# Fitting a nanobody to Skp1

How does a binder cover an oily surface while accommodating the charges around it? A largely helical site on S-phase kinase-associated protein 1 (Skp1) poses this problem, mixing hydrophobic side chains with acidic and basic ones. All complexes here are modeled, and all outcomes are predictions drawn from them, not measurements.

Target sequence: MERIKLQSSDGEIFETDVQAAKCSITIKTMLEDCGLDEDDNAVVPLSNVSSNTLRNVIHWAEHHMDDEPSLDDDEAESLSNGMISSWDKEFISKVDQAMLFQLMLAANYLDIKGLLELTCRTVAKMIKGKTSAEIRQVFNIRQHPFDHGQ

Starting nanobody: EVQLVESGGGLVQPGGSLRLSCAASRFAFLISNMYWVRQAPGKGLEWVSEINVSDGSTKYPDSVKGRFTISRDNAKNTLYLQMNSLRPEDTAVYYCAATLPFSGPPPGFGFDYRGQGTLVTVSS

Backbone model:
Amino acid sequence: MERIKLQSSDGEIFETDVQAAKCSITIKTMLEDCGLDEDDNAVVPLSNVSSNTLRNVIHWAEHHMDDEPSLDDDEAESLSNGMISSWDKEFISKVDQAMLFQLMLAANYLDIKGLLELTCRTVAKMIKGKTSAEIRQVFNIRQHPFDHGQ
Amino acid sequence: EVQLVESGGGLVQPGGSLRLSCAASRFAFLISNMYWVRQAPGKGLEWVSEINVSDGSTKYPDSVKGRFTISRDNAKNTLYLQMNSLRPEDTAVYYCAATLPFSGPPPGFGFDYRGQGTLVTVSS
Repeated sequence: MERIKLQSSDGEIFETDVQAAKCSITIKTMLEDCGLDEDDNAVVPLSNVSSNTLRNVIHWAEHHMDDEPSLDDDEAESLSNGMISSWDKEFISKVDQAMLFQLMLAANYLDIKGLLELTCRTVAKMIKGKTSAEIRQVFNIRQHPFDHGQ
Repeated sequence: EVQLVESGGGLVQPGGSLRLSCAASRFAFLISNMYWVRQAPGKGLEWVSEINVSDGSTKYPDSVKGRFTISRDNAKNTLYLQMNSLRPEDTAVYYCAATLPFSGPPPGFGFDYRGQGTLVTVSS
């Protein structure tokens, strides 16, 4: 199997390289442990990832699908100690702040370690020294309906 | 996908010390305000400490101020609670908790994430 179908939370189906999808440990586990890689018609539903977010996730993953696997902690340290590639800098610069936050949530949900580190580091820099009201403004986040006393 | 796992509870004598650990997912650790809360037998939840993600400031109630210290180790994605000069009234289940930094402290302990807890017993 060279290609896989992923379904966003709003029902859009994306076809991508299986190696790109396997950047997600969650998807990799589904394919390998549950036998989904034996069904050419299988669609992997991603109930927490909108189509706009998934499009960006796939774009990142297709660029990184041939990256060398690393030890779990070593991969995180490499991003911290090494240079962020010019491609990753360009990728993150092209998403607005609301999409950045959604990418971070998606990378966490899908367990995509490289994307998670890139997005979390970027978000952490943006929240440094800010109040919760300022953070909501930066990320264009509507206040949760159950925020009492706000 | 967000996990908070407490450890380090146990039996300790009055006046003793104990350090609790909370292993957190990278996501929760990097972008969440983090808390320790506790529940004594037959009582409600009590806030014990807070560390703010944006500026690293810490807060404590008077009941533990000067005895308890919250800290974090960014390399290990681990939150700590150092508890010194322990008293029998500190006996409780201690929970690590986290909230996204978009709101003030949640009323009624409605944290976005909370672990399963670790028991601390202070007794002769």

Numbering runs sequentially along each chain, not by an antibody scheme. Each candidate is compared with the parent sequence, the best design so far.

## Leu30Arg, Ser32Ala, Ser103Thr

Q: What does an added CDR1 charge do alongside two small changes?

A: This candidate scores far below the parent sequence and has no reliable placement. Binder Leu30 rests against target Cys120 in the parent, while both serines make little contact. Arginine may suit that nonpolar contact poorly.

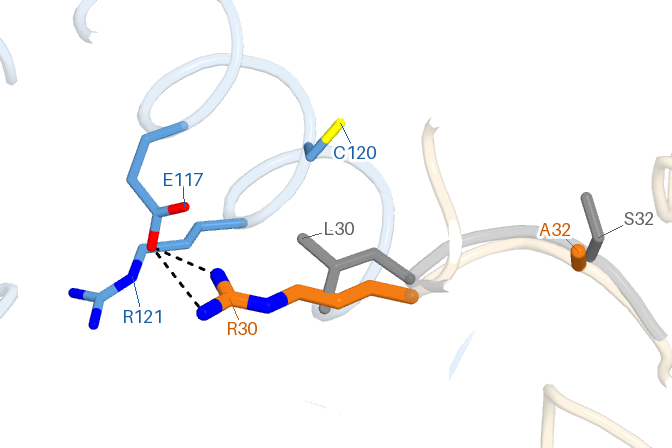
Leu30Arg and Ser32Ala, with old side chains gray, new ones orange, and target Glu117, Cys120 and Arg121 blue. Each close-up shows one of several predicted models, with close polar atoms joined by dashes; some don't hold up in repeat predictions, and the text doesn't count them.

## Phe27Thr, Phe102Asp, Pro107Ser

Q: How do polar residues fare in place of three rings?

A: They score far below the parent, leaving the binding arrangement uncertain. Binder Phe27 had covered target Met104, Leu105 and Asn108, and binder Phe102 had met target Phe101, Ile135, Arg136 and Ile141. Losing both aromatics probably sacrifices much hydrophobic burial.

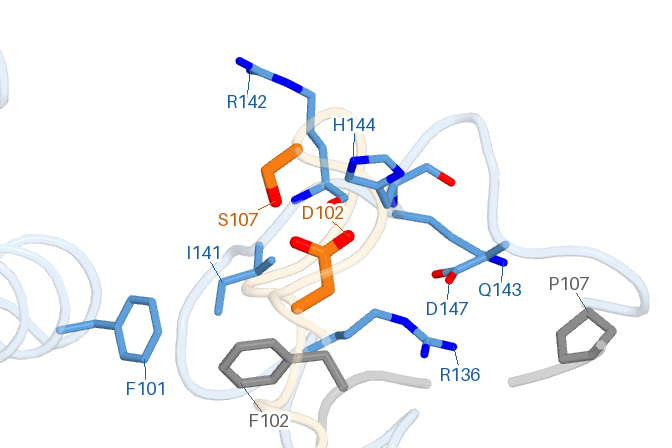
Phe102Asp and Pro107Ser, overlaid on the parent's pose, with target Phe101, Arg136 and Ile141.

## Ser54Gly, Phe102Val, Ser103Met

Q: What if CDR3 redistributes its bulk and CDR2 gains a glycine?

A: The candidate scores about level with the parent, which is retained. In a shifted pose, Val102 meets target Phe101, Phe139 and Ile141, and Met103 joins it against Phe101. Gly54 keeps a backbone hydrogen bond to target Gly129, while binder Asn33 and Asn52 gain bonds to target Ser132. The additions may offset the missing ring.

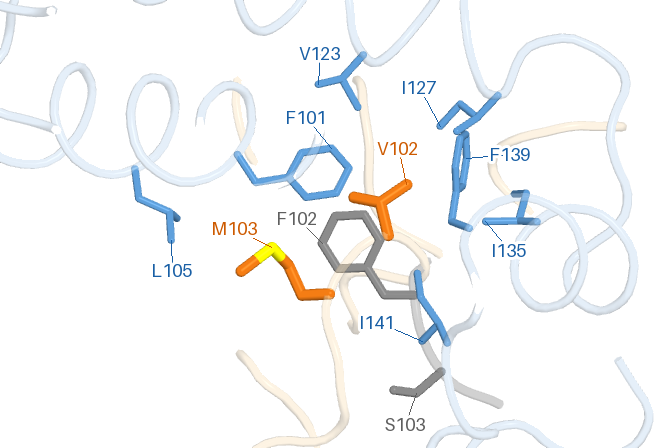
Phe102Val and Ser103Met with target Phe101, Phe139 and Ile141, the old binder overlaid on the new pose.

## Ile31Val, Phe102Trp, Gly104Glu

Q: What follows from a trimmed CDR1 residue, a larger ring and a new acid?

A: The result scores above the parent and replaces it. Trp102 keeps phenylalanine's contacts and adds target Met104, while Glu104 forms a salt bridge with target Arg136. As the pose shifts, binder position 31 moves from target Met104 and Val123 to Cys120, and binder Ser54 loses its hydrogen bonds. Broader burial and charge pairing plausibly outweigh the losses, though no change is tested alone.

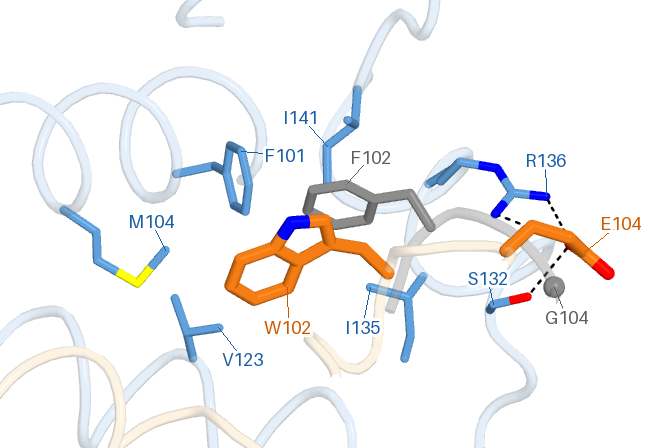
Phe102Trp and Gly104Glu with target Phe101, Met104 and Arg136.

## Ala28Leu, Trp102Phe, Glu104Pro

Q: How does phenylalanine do on returning with leucine and proline?

A: This combination scores far below the parent. The nanobody docks differently: Phe102 still finds hydrophobic partners, but the backbone hydrogen bond and salt bridge to target Arg136 disappear, which may explain the drop. Neither Leu28 nor Pro104 makes lasting contact.

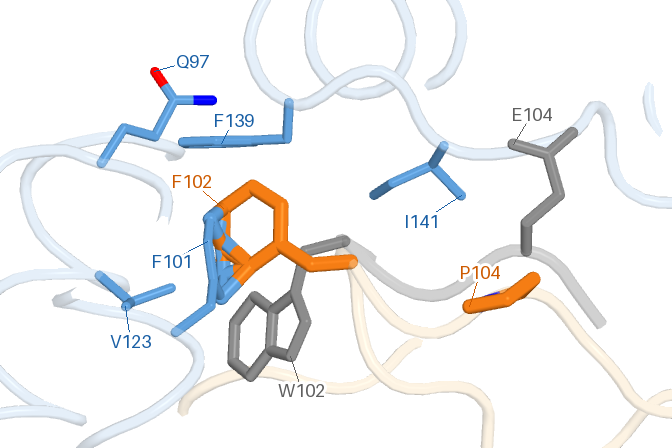
Trp102Phe and Glu104Pro with target Phe101, Val123 and Phe139, the old binder overlaid on the new pose.

## Leu30Met, Pro101Val, Trp102Phe

Q: What happens when all three changes stay hydrophobic?

A: The candidate scores below the parent. Met30 keeps target Cys120, and Val101 adds target Ile135. Phe102 touches a broad nonpolar patch but lacks the backbone bond to target Arg136, and binder Val31 leaves Cys120. Touching more residues apparently need not mean fitting better.

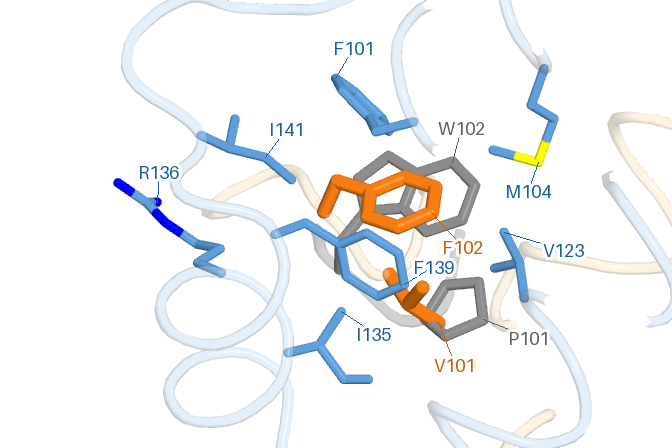
Trp102Phe and Pro101Val with target Phe101, Ile135 and Arg136.

## Leu30Gly, Val31Ser, Ser103Arg

Q: What about smaller CDR1 residues and a basic one in CDR3?

A: Together they score far below the parent, with no dependable pose. Binder Leu30 and Val31 had both leaned on target Cys120, so hydrophobic cover is probably lost. Arg103 might also repel target Arg136.

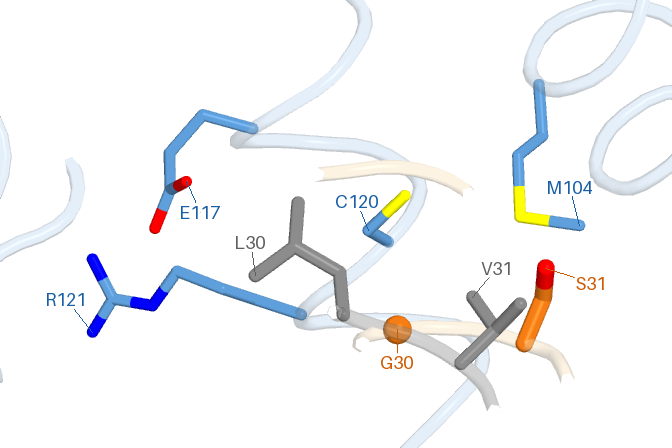
Leu30Gly and Val31Ser with target Met104 and Cys120.

## Arg26Tyr, Leu30Val, Trp102Asn

Q: Suppose CDR1 gains a ring and a valine while CDR3 trades a ring for an amide?

A: That scores far below the parent, and its placement is unresolved. Binder Arg26 had paired with target Glu77 and Glu117, salt bridges tyrosine cannot make. Small, polar asparagine is also unlikely to replace tryptophan's packing.

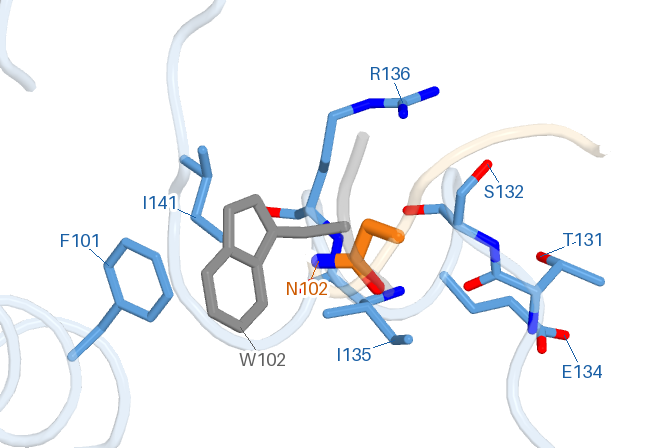
Trp102Asn, overlaid on the parent's pose, with target Phe101, Ile135 and Ile141.

## Arg26Lys, Trp102Leu, Glu104Arg

Q: What if one charge is conserved, another reversed, and leucine replaces tryptophan?

A: The candidate scores far below the parent. No trustworthy complex emerges, but Arg104 puts a positive charge where glutamate had paired with target Arg136. Repulsion is one possible cause among the three changes.

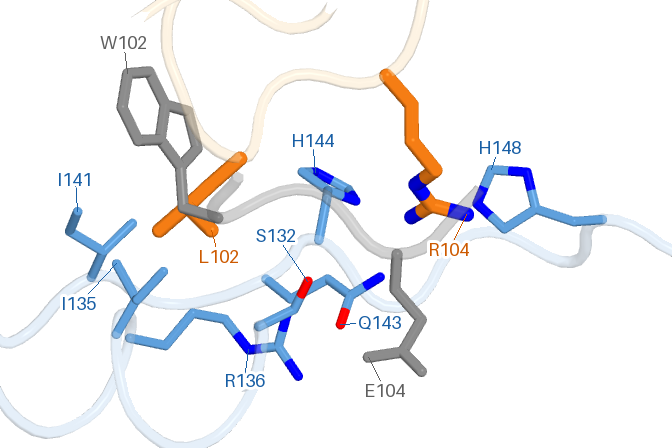
Trp102Leu and Glu104Arg with target Ile135, Arg136 and Ile141.

## Phe27Thr, Pro101His, Glu104Asp

Q: How do two polar residues and a shorter acid compare?

A: They score far below the parent, without a settled pose. Binder Phe27 had contacted target Met104, Asn108, Leu116 and Cys120, and binder Pro101 had met target Ile127. That packing may suffer, and aspartate may fall short of target Arg136.

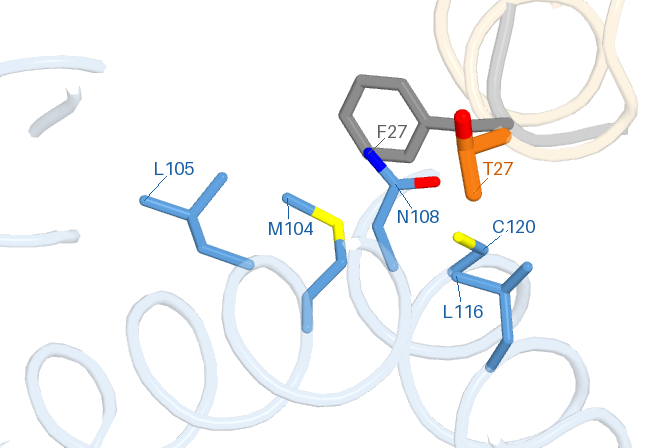
Phe27Thr, overlaid on the parent's pose, with target Met104, Asn108 and Leu116.

## Leu30Met, Ser54Val, Glu104Phe

Q: What does a hydrophobic replacement in each loop bring?

A: It brings a candidate that scores below the parent. Met30 spreads across target Glu117, Cys120 and Arg121, and Val54 adds target Ile127. Phe104 lies against target Arg136, Arg142 and Gln143, but the salt bridge is gone and binder Phe27 loses Cys120. The new packing seemingly fails to compensate.

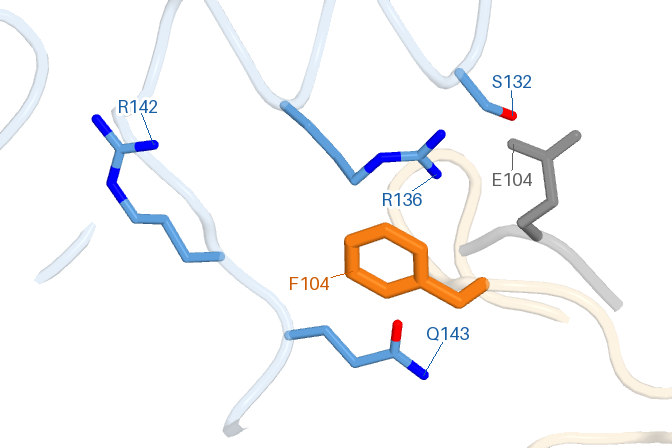
Glu104Phe with target Arg136, Arg142 and Gln143.

## Arg26Asn, Leu30Trp, Pro101Val

Q: How does CDR1 fare with less charge and a bulky ring, alongside a CDR3 valine?

A: The design scores far below the parent and cannot be placed with confidence. Asn26 cannot keep arginine's salt bridges, and Trp30 may crowd the surface around target Cys120.

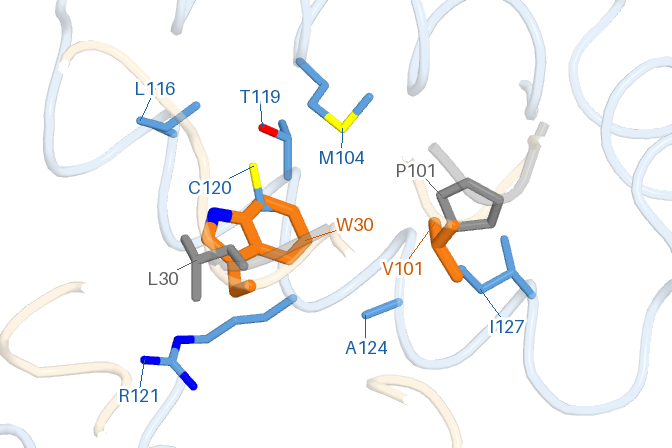
Leu30Trp and Pro101Val, overlaid on the parent's pose, with target Cys120, Ala124 and Ile127.

## Arg26Thr, Phe27Val, Asp55Trp

Q: What if bulk moves from CDR1 to CDR2?

A: This candidate scores below the parent. The pose shifts, and Trp55 reaches target Gly129, Lys130 and Thr131, whereas aspartate had no stable partner. However, Thr26 forms no salt bridges, and Val27 keeps target Asn108 and Leu116 while losing Met104 and Cys120. The CDR1 losses appear to dominate.

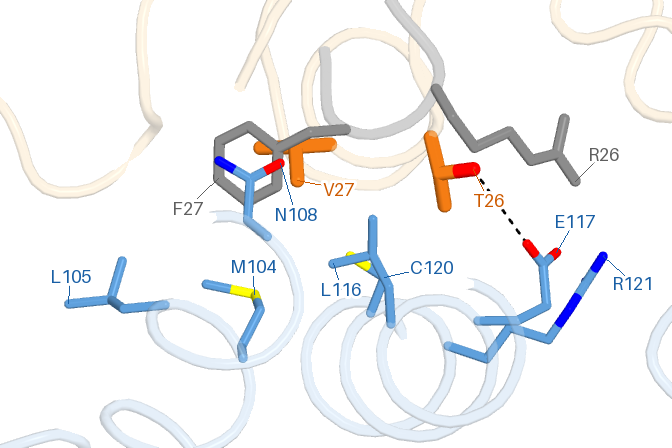
Phe27Val and Arg26Thr with target Asn108, Leu116 and Glu117.

## Phe27Tyr, Asp55Phe, Pro101Leu

Q: What comes of an added hydroxyl and two larger nonpolar residues?

A: The trio scores far below the parent, with no convincing pose. Tyr27 may push its hydroxyl into the patch around target Met104 and Leu116, and losing binder Pro101 may loosen CDR3 beside target Ile127.

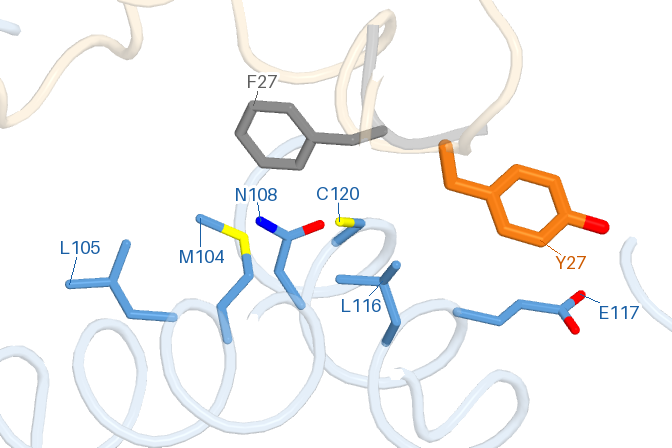
Phe27Tyr with target Met104, Leu105 and Leu116.

## Ala28Leu, Ser32Ala, Ser103Thr

Q: What is the effect of more nonpolar character at these three positions?

A: The candidate scores above the parent, and all three changes are kept. The contacts do not explain why: before and after, binder positions 28 and 32 lack steady partners, and position 103 only grazes target Ser132 and Arg136. Two of these changes accompanied Leu30Arg earlier, which casts suspicion on that arginine, although the parent differed.

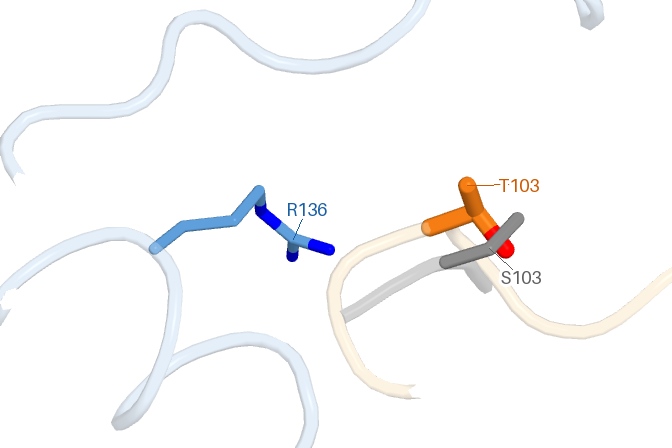
Ser103Thr with target Arg136.

## What Skp1 wants from a binder

The best design carries Ala28Leu, Ile31Val, Ser32Ala, Phe102Trp, Ser103Thr and Gly104Glu. It scores far above the start and has a confidently predicted interface.

Final sequence: EVQLVESGGGLVQPGGSLRLSCAASRFLFLVANMYWVRQAPGKGLEWVSEINVSDGSTKYPDSVKGRFTISRDNAKNTLYLQMNSLRPEDTAVYYCAATLPWTEPPPGFGFDYRGQGTLVTVSS

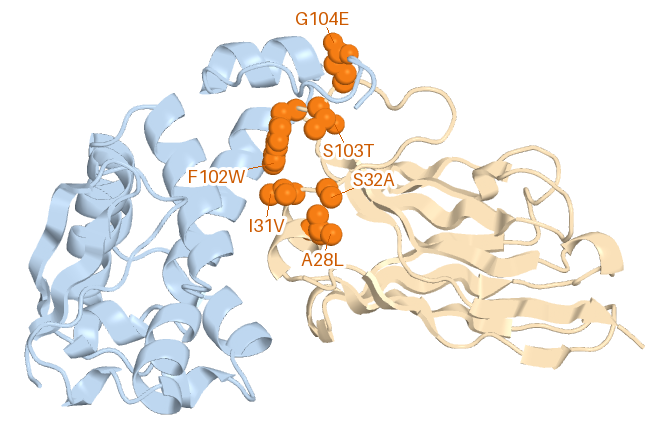
The final complex, with target pale blue, binder pale orange, and side chains that differ from the start as orange spheres.

The predictions favor two aromatic anchors on the binder. Phe27 covers target Met104, Asn108 and Cys120. Trp102 lies against target Phe101, Met104, Ile135 and Ile141, with its backbone hydrogen-bonded to target Arg136. Moderately sized nonpolar residues support them: binder Leu30 and Val31 at target Cys120, and binder Pro101 at target Ile127.

They also favor complementary charges, with binder Arg26 pairing with target Glu117. Glutamate is preferred at binder position 104, although its earlier salt bridge to target Arg136 is not among the final model's main contacts.

Candidates generally score lower when they make the anchors polar, remove these charges, or put a tiny, bulky or charged residue at binder position 30. Extra hydrophobic contact elsewhere does not reliably compensate. Because the changes always come in groups, each single-position preference remains an inference.